# A Nanobody Against the Strands of a MaoC Dehydratase

A lysine lies amid the exposed strands of our target, a MaoC domain protein dehydratase from Acidobacteriaceae. It offers a binder both a positive tip and a long hydrocarbon stem. All structures and binding effects here are computed, so they may be mistaken.

Target sequence: MNLYRWPDIHLGLAHSFEAVFTEQMTKNFAELSGDINPLHVDAEYAAAAGFASPVIFGLMSSALYSQLAGVYLPGKYALLQGIDLDFNAPCFVGEVLTVKGEVTFMTEAYHRFEAKASIRKKDGKLVSKATLRIGFHGE

Starting nanobody: QVQLQESGGGLVQAGGSLRLSCKASGILFRIGDVTWYRQAPGKERELVALIFSDGFINTVDSVKGRFTISRDNVQNTVYLEMNNLKPEDTAVYYCNAEIFRDWADYWGQGTQVTVSS

A model of the two together, with the target as the first chain:
């Protein structure tokens, strides 16, 4: 858990971490979200659509951006105020994903910054990218 | 404009070593996230190793323990130290630099590595 406050923030400040999703996490997300689309939960349907296995929900893998903001960049004092997402490729249970975020824009008047972030597979394939708008609670 | 120049390739005998360099020029900020790829004749381009601006490193299993990636942020240069080279390492090696500020990436033109038995 990082404890960055506004004075610690500067352009180029970055953080990265790895994550792996399990089948149980997929089941939990389907229950949580109500998204039962067969692409994510039905192996036969996914295979007919040309995928090796059910596709991880785009918003499930994007939950790692919440971890980036709330745990690491800036961490505990974060208020995630907005996110812009682009989904570039599917990912699957068991794949090692790397999340990397970097501060790319800062607004001193409001103690707010933007972080650009990406999720990639181990072979470098881009899964998604995001721009996070982040402030600090109590400010 | 950002320009990348690979260097350090060449012909080497199996078991030998080479050090590749990827040097960025033409811009004021650091080189960013750098990935080394390689492409052998008739094969698809594949990732070899990467280094992020925060120091995170990923190296593919086929070269782990033999190749080491490192960066020099003062010189805007990333290195790929290749040891115990094998004929299957023969390829054109490319560097790619990603600059998050603009979602821009840049490619070098490649440097040939040839490993003879």
């Amino acid at each position: 858990m990082n404890l960055y406050r506004w004075p610690d923030i500067h352009l180029g400040l970055a953080h990265s971490f790895e994550a792996v999703f399990t089948e149980q996490m997929t089941k939990n997300f389907a229950e949580l979200s109500g998204d039962i689309n067969p692409l994510h939960v039905d192996a036969e349907y996914a295979a007919a659509a040309g995928f090796a296995s059910p596709v991880i929900f785009g918003l499930m893998s994007s939950a790692l951006y919440s971890q980036l903001a709330g745990v690491y960049l800036p961490g505990k004092y974060a208020l995630l105020q907005g996110i812009d997402l682009d989904f570039n490729a599917p990912c699957f249970v068991g794949e090692v994903l790397t999340v990397k975020g970097e501060v790319t824009f800062m607004t001193e008047a409001y103690h707010r910054f933007e972080a650009k972030a990406s999720i990639r597979k181990k072979d470098g394939k881009l899964v998604s990218k995001a721009t996070l708008r982040i402030g600090f609670h109590g400010e | 404009q950002v320009q990348l120049q690979e260097s350090g390739g060449g012909l080497v005998q199996a078991g030998g070593s080479l050090r590749l360099s990827c040097k960025a020029s033409g811009i004021l900020f650091r080189i960013g996230d750098v990935t080394w790829y390689r492409q052998a004749p008739g094969k698809e381009r594949e990732l070899v190793a990467l280094i992020f601006s925060d120091g995170f490193i990923n190296t593919v299993d086929s070269v782990k323990g033999r190749f080491t990636i490192s960066r020099d942020n003062v010189q805007n240069t990333v290195y790929l130290e290749m040891n115990n080279l094998k004929p299957e390492d023969t390829a054109v090696y490319y560097c790619n630099a990603e600059i998050f500020r603009d979602w821009a990436d840049y490619w070098g033109q490649g440097t040939q590595v040839t490993v003879s038995s």

Numbering runs sequentially along each chain, without an antibody scheme. The lysine is target K100, and binder D33 forms a salt bridge with it. Mutations always refer to the binder. Each variant is compared with the baseline, the best design so far, and is carried forward only if it improves on it.

## CDR2 and CDR3 around the lysine

F52Y+F100Y+R101D likely gives a much poorer binder than the baseline. Originally, F52 and F100 both lie against target K100, and the backbone of R101 hydrogen-bonds to target K116. The variant cannot be placed reliably, so we cannot tell which change matters.

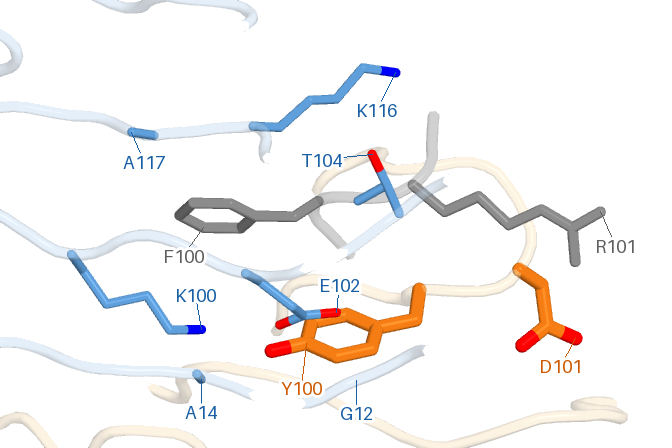
F100Y and R101D laid onto the baseline pose near target K100, E102 and K116, with old side chains gray, new ones orange and target residues blue. Here and below, any dashes link polar atoms that lie close in one sampled model; the text follows the consensus of the predictions, so the two can differ.

F100M+R101Q+D102G probably leaves the nanobody binding far less tightly. F100 covers target K100, E102, K116 and A117, while binder D102 has no lasting contact. No dependable pose emerges, perhaps because methionine lacks the flat ring or glycine loosens CDR3.

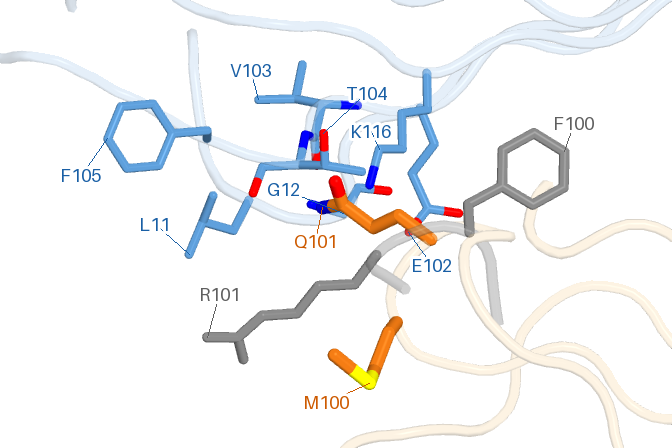
F100M and R101Q laid onto the baseline pose near target E102, T104 and K116.

Per the model, F52Y+F100Y+D105E probably enhances recognition, and it becomes the baseline. Y100 keeps the phenylalanine's contacts and adds a hydrogen bond to target S118, a plausible but unisolated source of the gain. Y52 stays against target T98 and K100 but leaves S16, and position 105 remains out of contact. R101 loses its backbone bond. The same tyrosines appear in the first variant, so their company evidently matters.

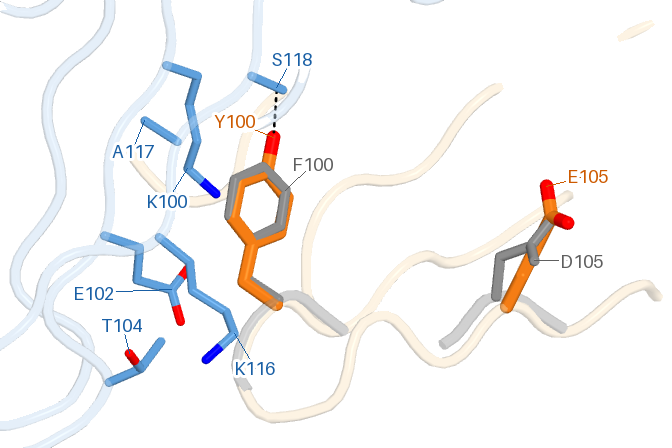
F100Y and D105E, with target K100, K116 and S118.

Against this baseline, Y52H+F56H+Y100L is predicted to be much weaker. Three rings change together, including F56, which rests on target S16, E18 and T98. The pose becomes uncertain; the smaller replacements may cover the strands too poorly.

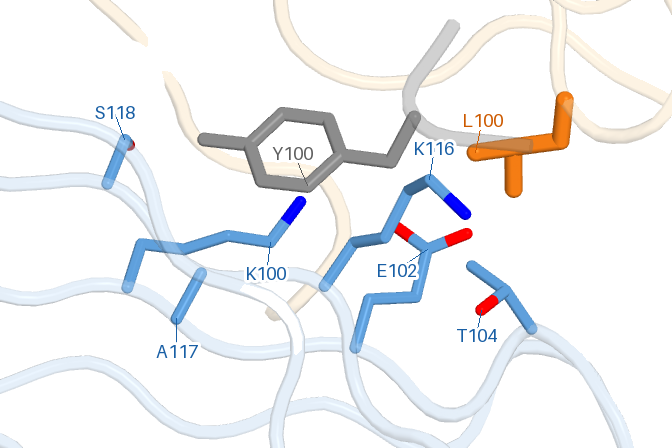
Y100L laid onto the baseline pose near target K100, K116 and S118.

## CDR1 and CDR2 across the strands

For D33E+F56Y+N58W, the expected outcome is far looser binding. In the baseline, D33 pairs with target K100, and N58 hydrogen-bonds to the backbone of target K122. All three replacements are larger, so crowding is possible, but there is no trustworthy pose to confirm it.

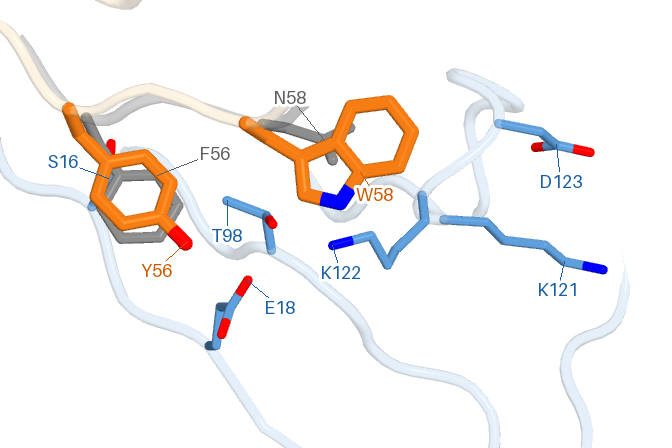
N58W and F56Y laid onto the baseline pose near target S16, E18 and K122.

Put simply, G32P should make the binder stick more tightly, and it is carried forward. Neither glycine nor proline steadily contacts the target here. Elsewhere, R30 gains a salt bridge to target E102 and W103 reaches target S118, while D33 loses its packing against K100 but keeps the salt bridge. Proline restricts the backbone and may hold CDR1 in a useful shape.

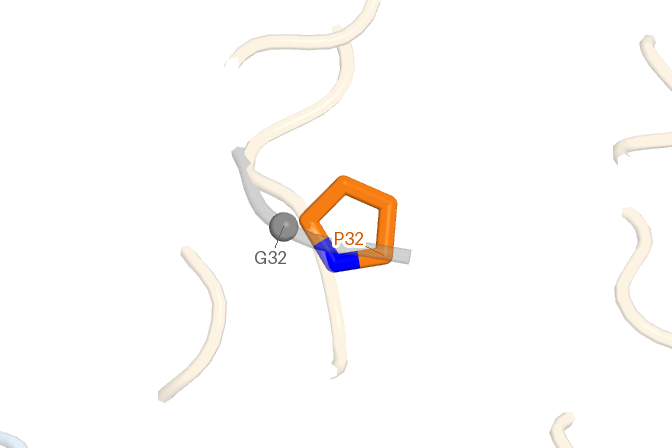
G32P, with no target residue close enough to be drawn.

I31V+D33S+F56L is likely a much poorer binder than the baseline. I31 only grazes target E102, but serine removes the charge paired with target K100, and leucine removes the ring over T98. Either loss could explain the lack of a reliable pose.

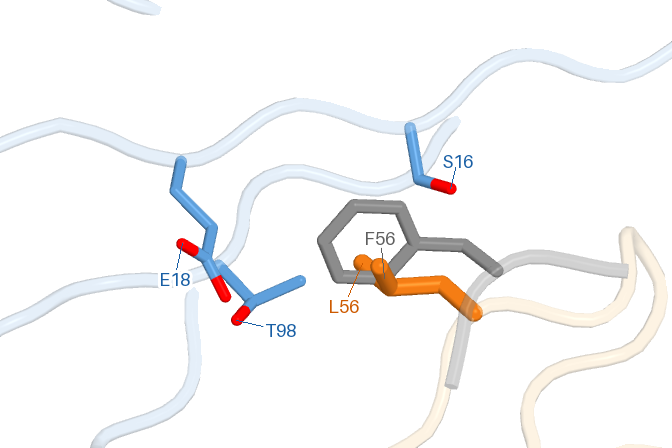
F56L, with target S16, E18 and T98.

Probably, L50F+S53G+N58G loosens the hold on the target greatly. L50 merely brushes target R120, whereas S53 hydrogen-bonds to target K100 and E102, and N58 to K122. Glycines offer no side chain for these bonds and add flexibility, which may be why the pose is unresolved.

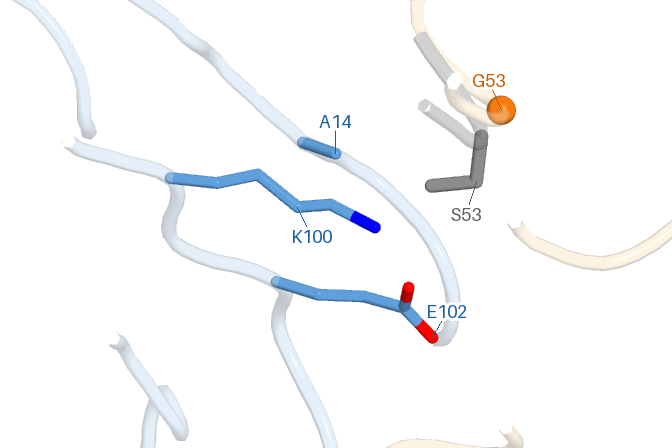
S53G, with target A14, K100 and E102.

## The edges of the site

The model suggests that L28T+V34M+R101D improves recognition, making it the new baseline. Positions 28 and 34 make no steady contact before or after. R101 only skims target T104 and K116; D101 settles against T104 but lies near the like-charged E102. These contacts do not clearly explain the gain. R101D also belongs to the first variant, so its effect may depend on context.

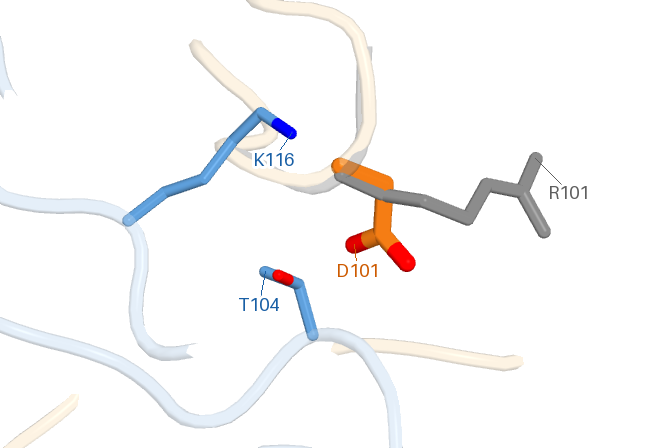
R101D, with target T104 and K116.

Next to the baseline, D54V+N58Q+D101S is computed to be much weaker. D54 lies along target A14, H15 and S16, hydrogen-bonding to the backbone and side chain of S16; valine keeps only the A14 contact. Q58 bonds to the target backbone at K121 and K122, and S101 still meets T104. R30 loses its salt bridge, and Y100 its packing against S118. The lost S16 bonds are a reasonable suspect, especially since the charge clashes with E102 ease.

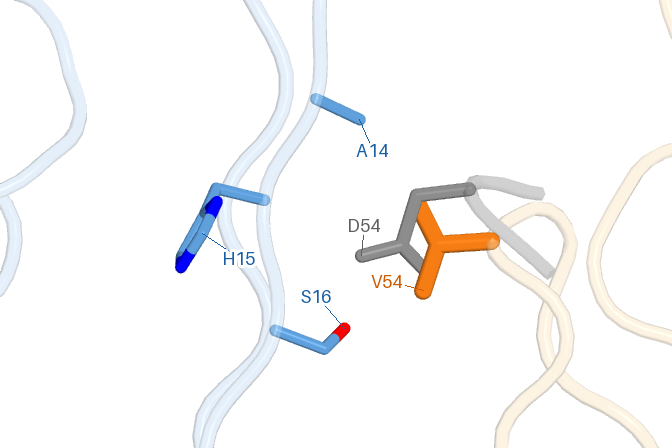
D54V, with target A14, H15 and S16.

## The aromatic positions and their neighbors

Y100H comes out as a likely looser binder. Histidine still meets target K100, E102 and K116, but loses A117 and S118, including the hydrogen bond. This single mutation suggests that tyrosine's reach matters.

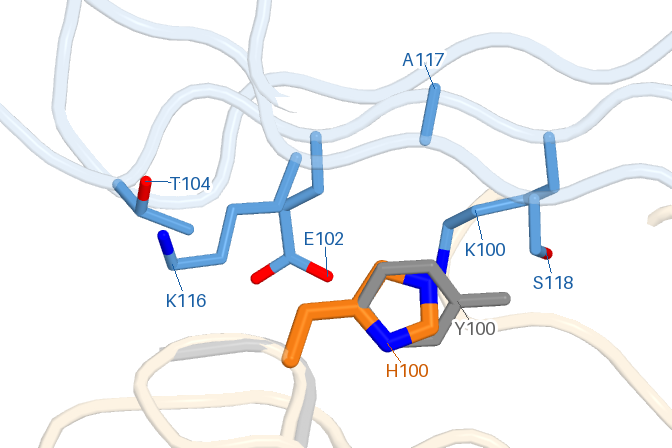
Y100H, with target K100, K116, A117 and S118.

In plain terms, Y100R is expected to make the binder stick far less tightly. No convincing pose remains. Arginine has reach, but it would replace a ring with a positive charge between target K100 and K116, where repulsion is plausible.

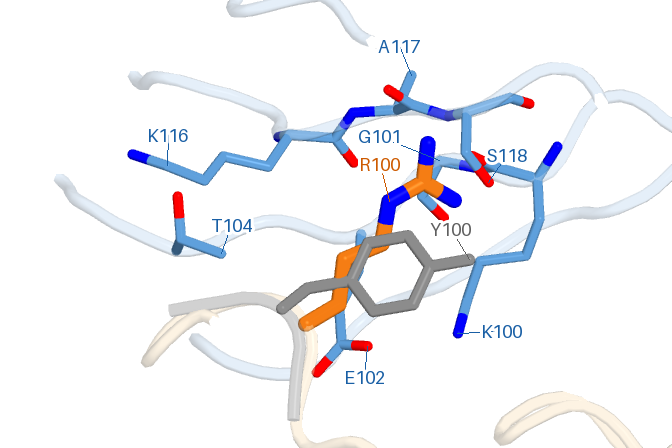
Y100R laid onto the baseline pose near target K100, E102 and K116.

F56R likely makes a far poorer binder than the baseline. Arginine could in principle pair with target E18, yet the model finds no secure placement. We infer that the patch formed by S16, E18 and T98 prefers a flat, nonpolar cover.

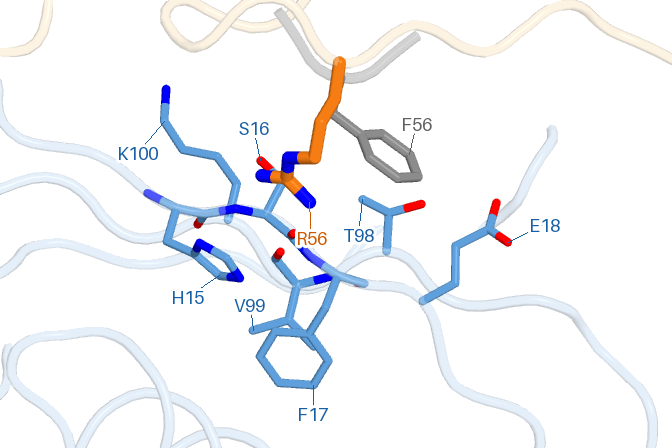
F56R laid onto the baseline pose near target S16, E18 and T98.

R30I+Y52F+Y100L probably leaves the nanobody binding much less tightly. I30 gives up the salt bridge to target E102 and the contact with L11. F52 regains target S16, but L100 retains only K100 and K116. D54 and N58 also lose some packing. The losses at 30 and 100 may both contribute.

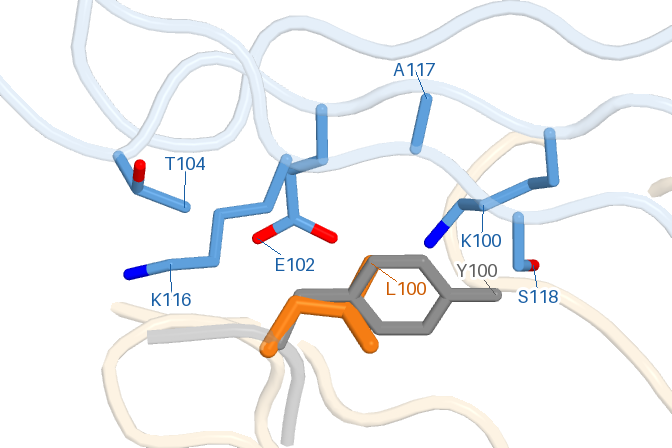
Y100L, with target K100, K116 and S118.

According to the model, D33T+L50F+S53Q severely impairs recognition. It replaces D33 and S53, both polar partners of target K100, and adds bulk near target R120. With no credible pose, we can only suspect lost pairing or crowding.

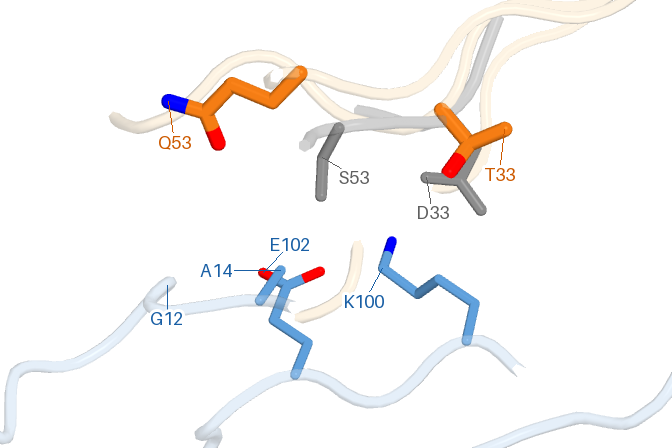
S53Q and D33T laid onto the baseline pose near target K100 and E102.

R30K+F56W+D101W is predicted to be much weaker than the baseline. K30 stays positive but trades target L11 and E102 for a backbone bond to G12. W56 touches target S16 and E18 but loses T98, and W101 hardly reaches T104 or K116. Keeping a charge or a ring does not ensure the same contacts.

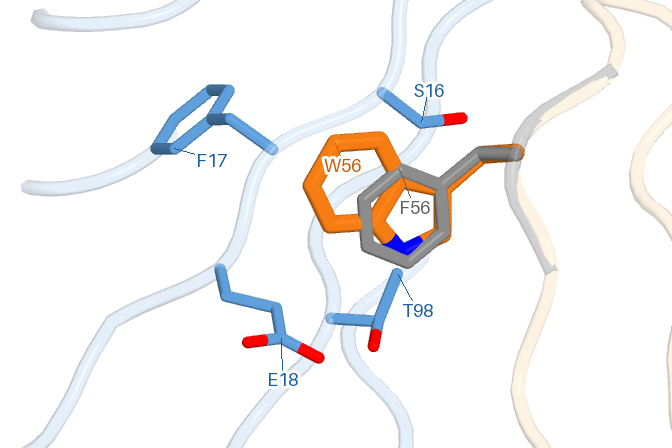
F56W, with target S16, E18 and T98.

## The whole interface

The best design carries L28T+G32P+V34M+F52Y+F100Y+R101D+D105E. It is predicted to bind far better than the start, with a confidently modelled interface.

Final nanobody: QVQLQESGGGLVQAGGSLRLSCKASGITFRIPDMTWYRQAPGKERELVALIYSDGFINTVDSVKGRFTISRDNVQNTVYLEMNNLKPEDTAVYYCNAEIYDDWAEYWGQGTQVTVSS

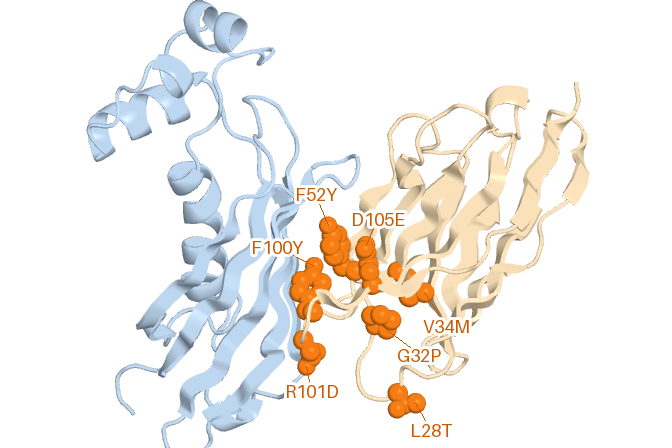
The final complex, with the target pale blue, the binder pale orange and side chains that differ from the start as orange spheres.

The predictions favor aromatic cover over the target's strands. Binder position 100 does best with tyrosine, spanning target K100 and K116 and bonding to S118. Position 56 favors phenylalanine over target S16, E18 and T98. Y52 and W103 extend this cover, although their individual contributions are untested.

Around the rings, the favored designs keep precise polar partners: D33 and S53 for target K100, D54 for S16, N58 for the K122 backbone, R30 for E102 and E98 for R120. Most of these change only in combination, and E98 never does, so the evidence is less direct. Proline at 32 helps, apparently through loop shape.

The predictions argue against arginine at 56 or 100, against smaller side chains at 100, and, more tentatively, against removing or resizing the polar partners.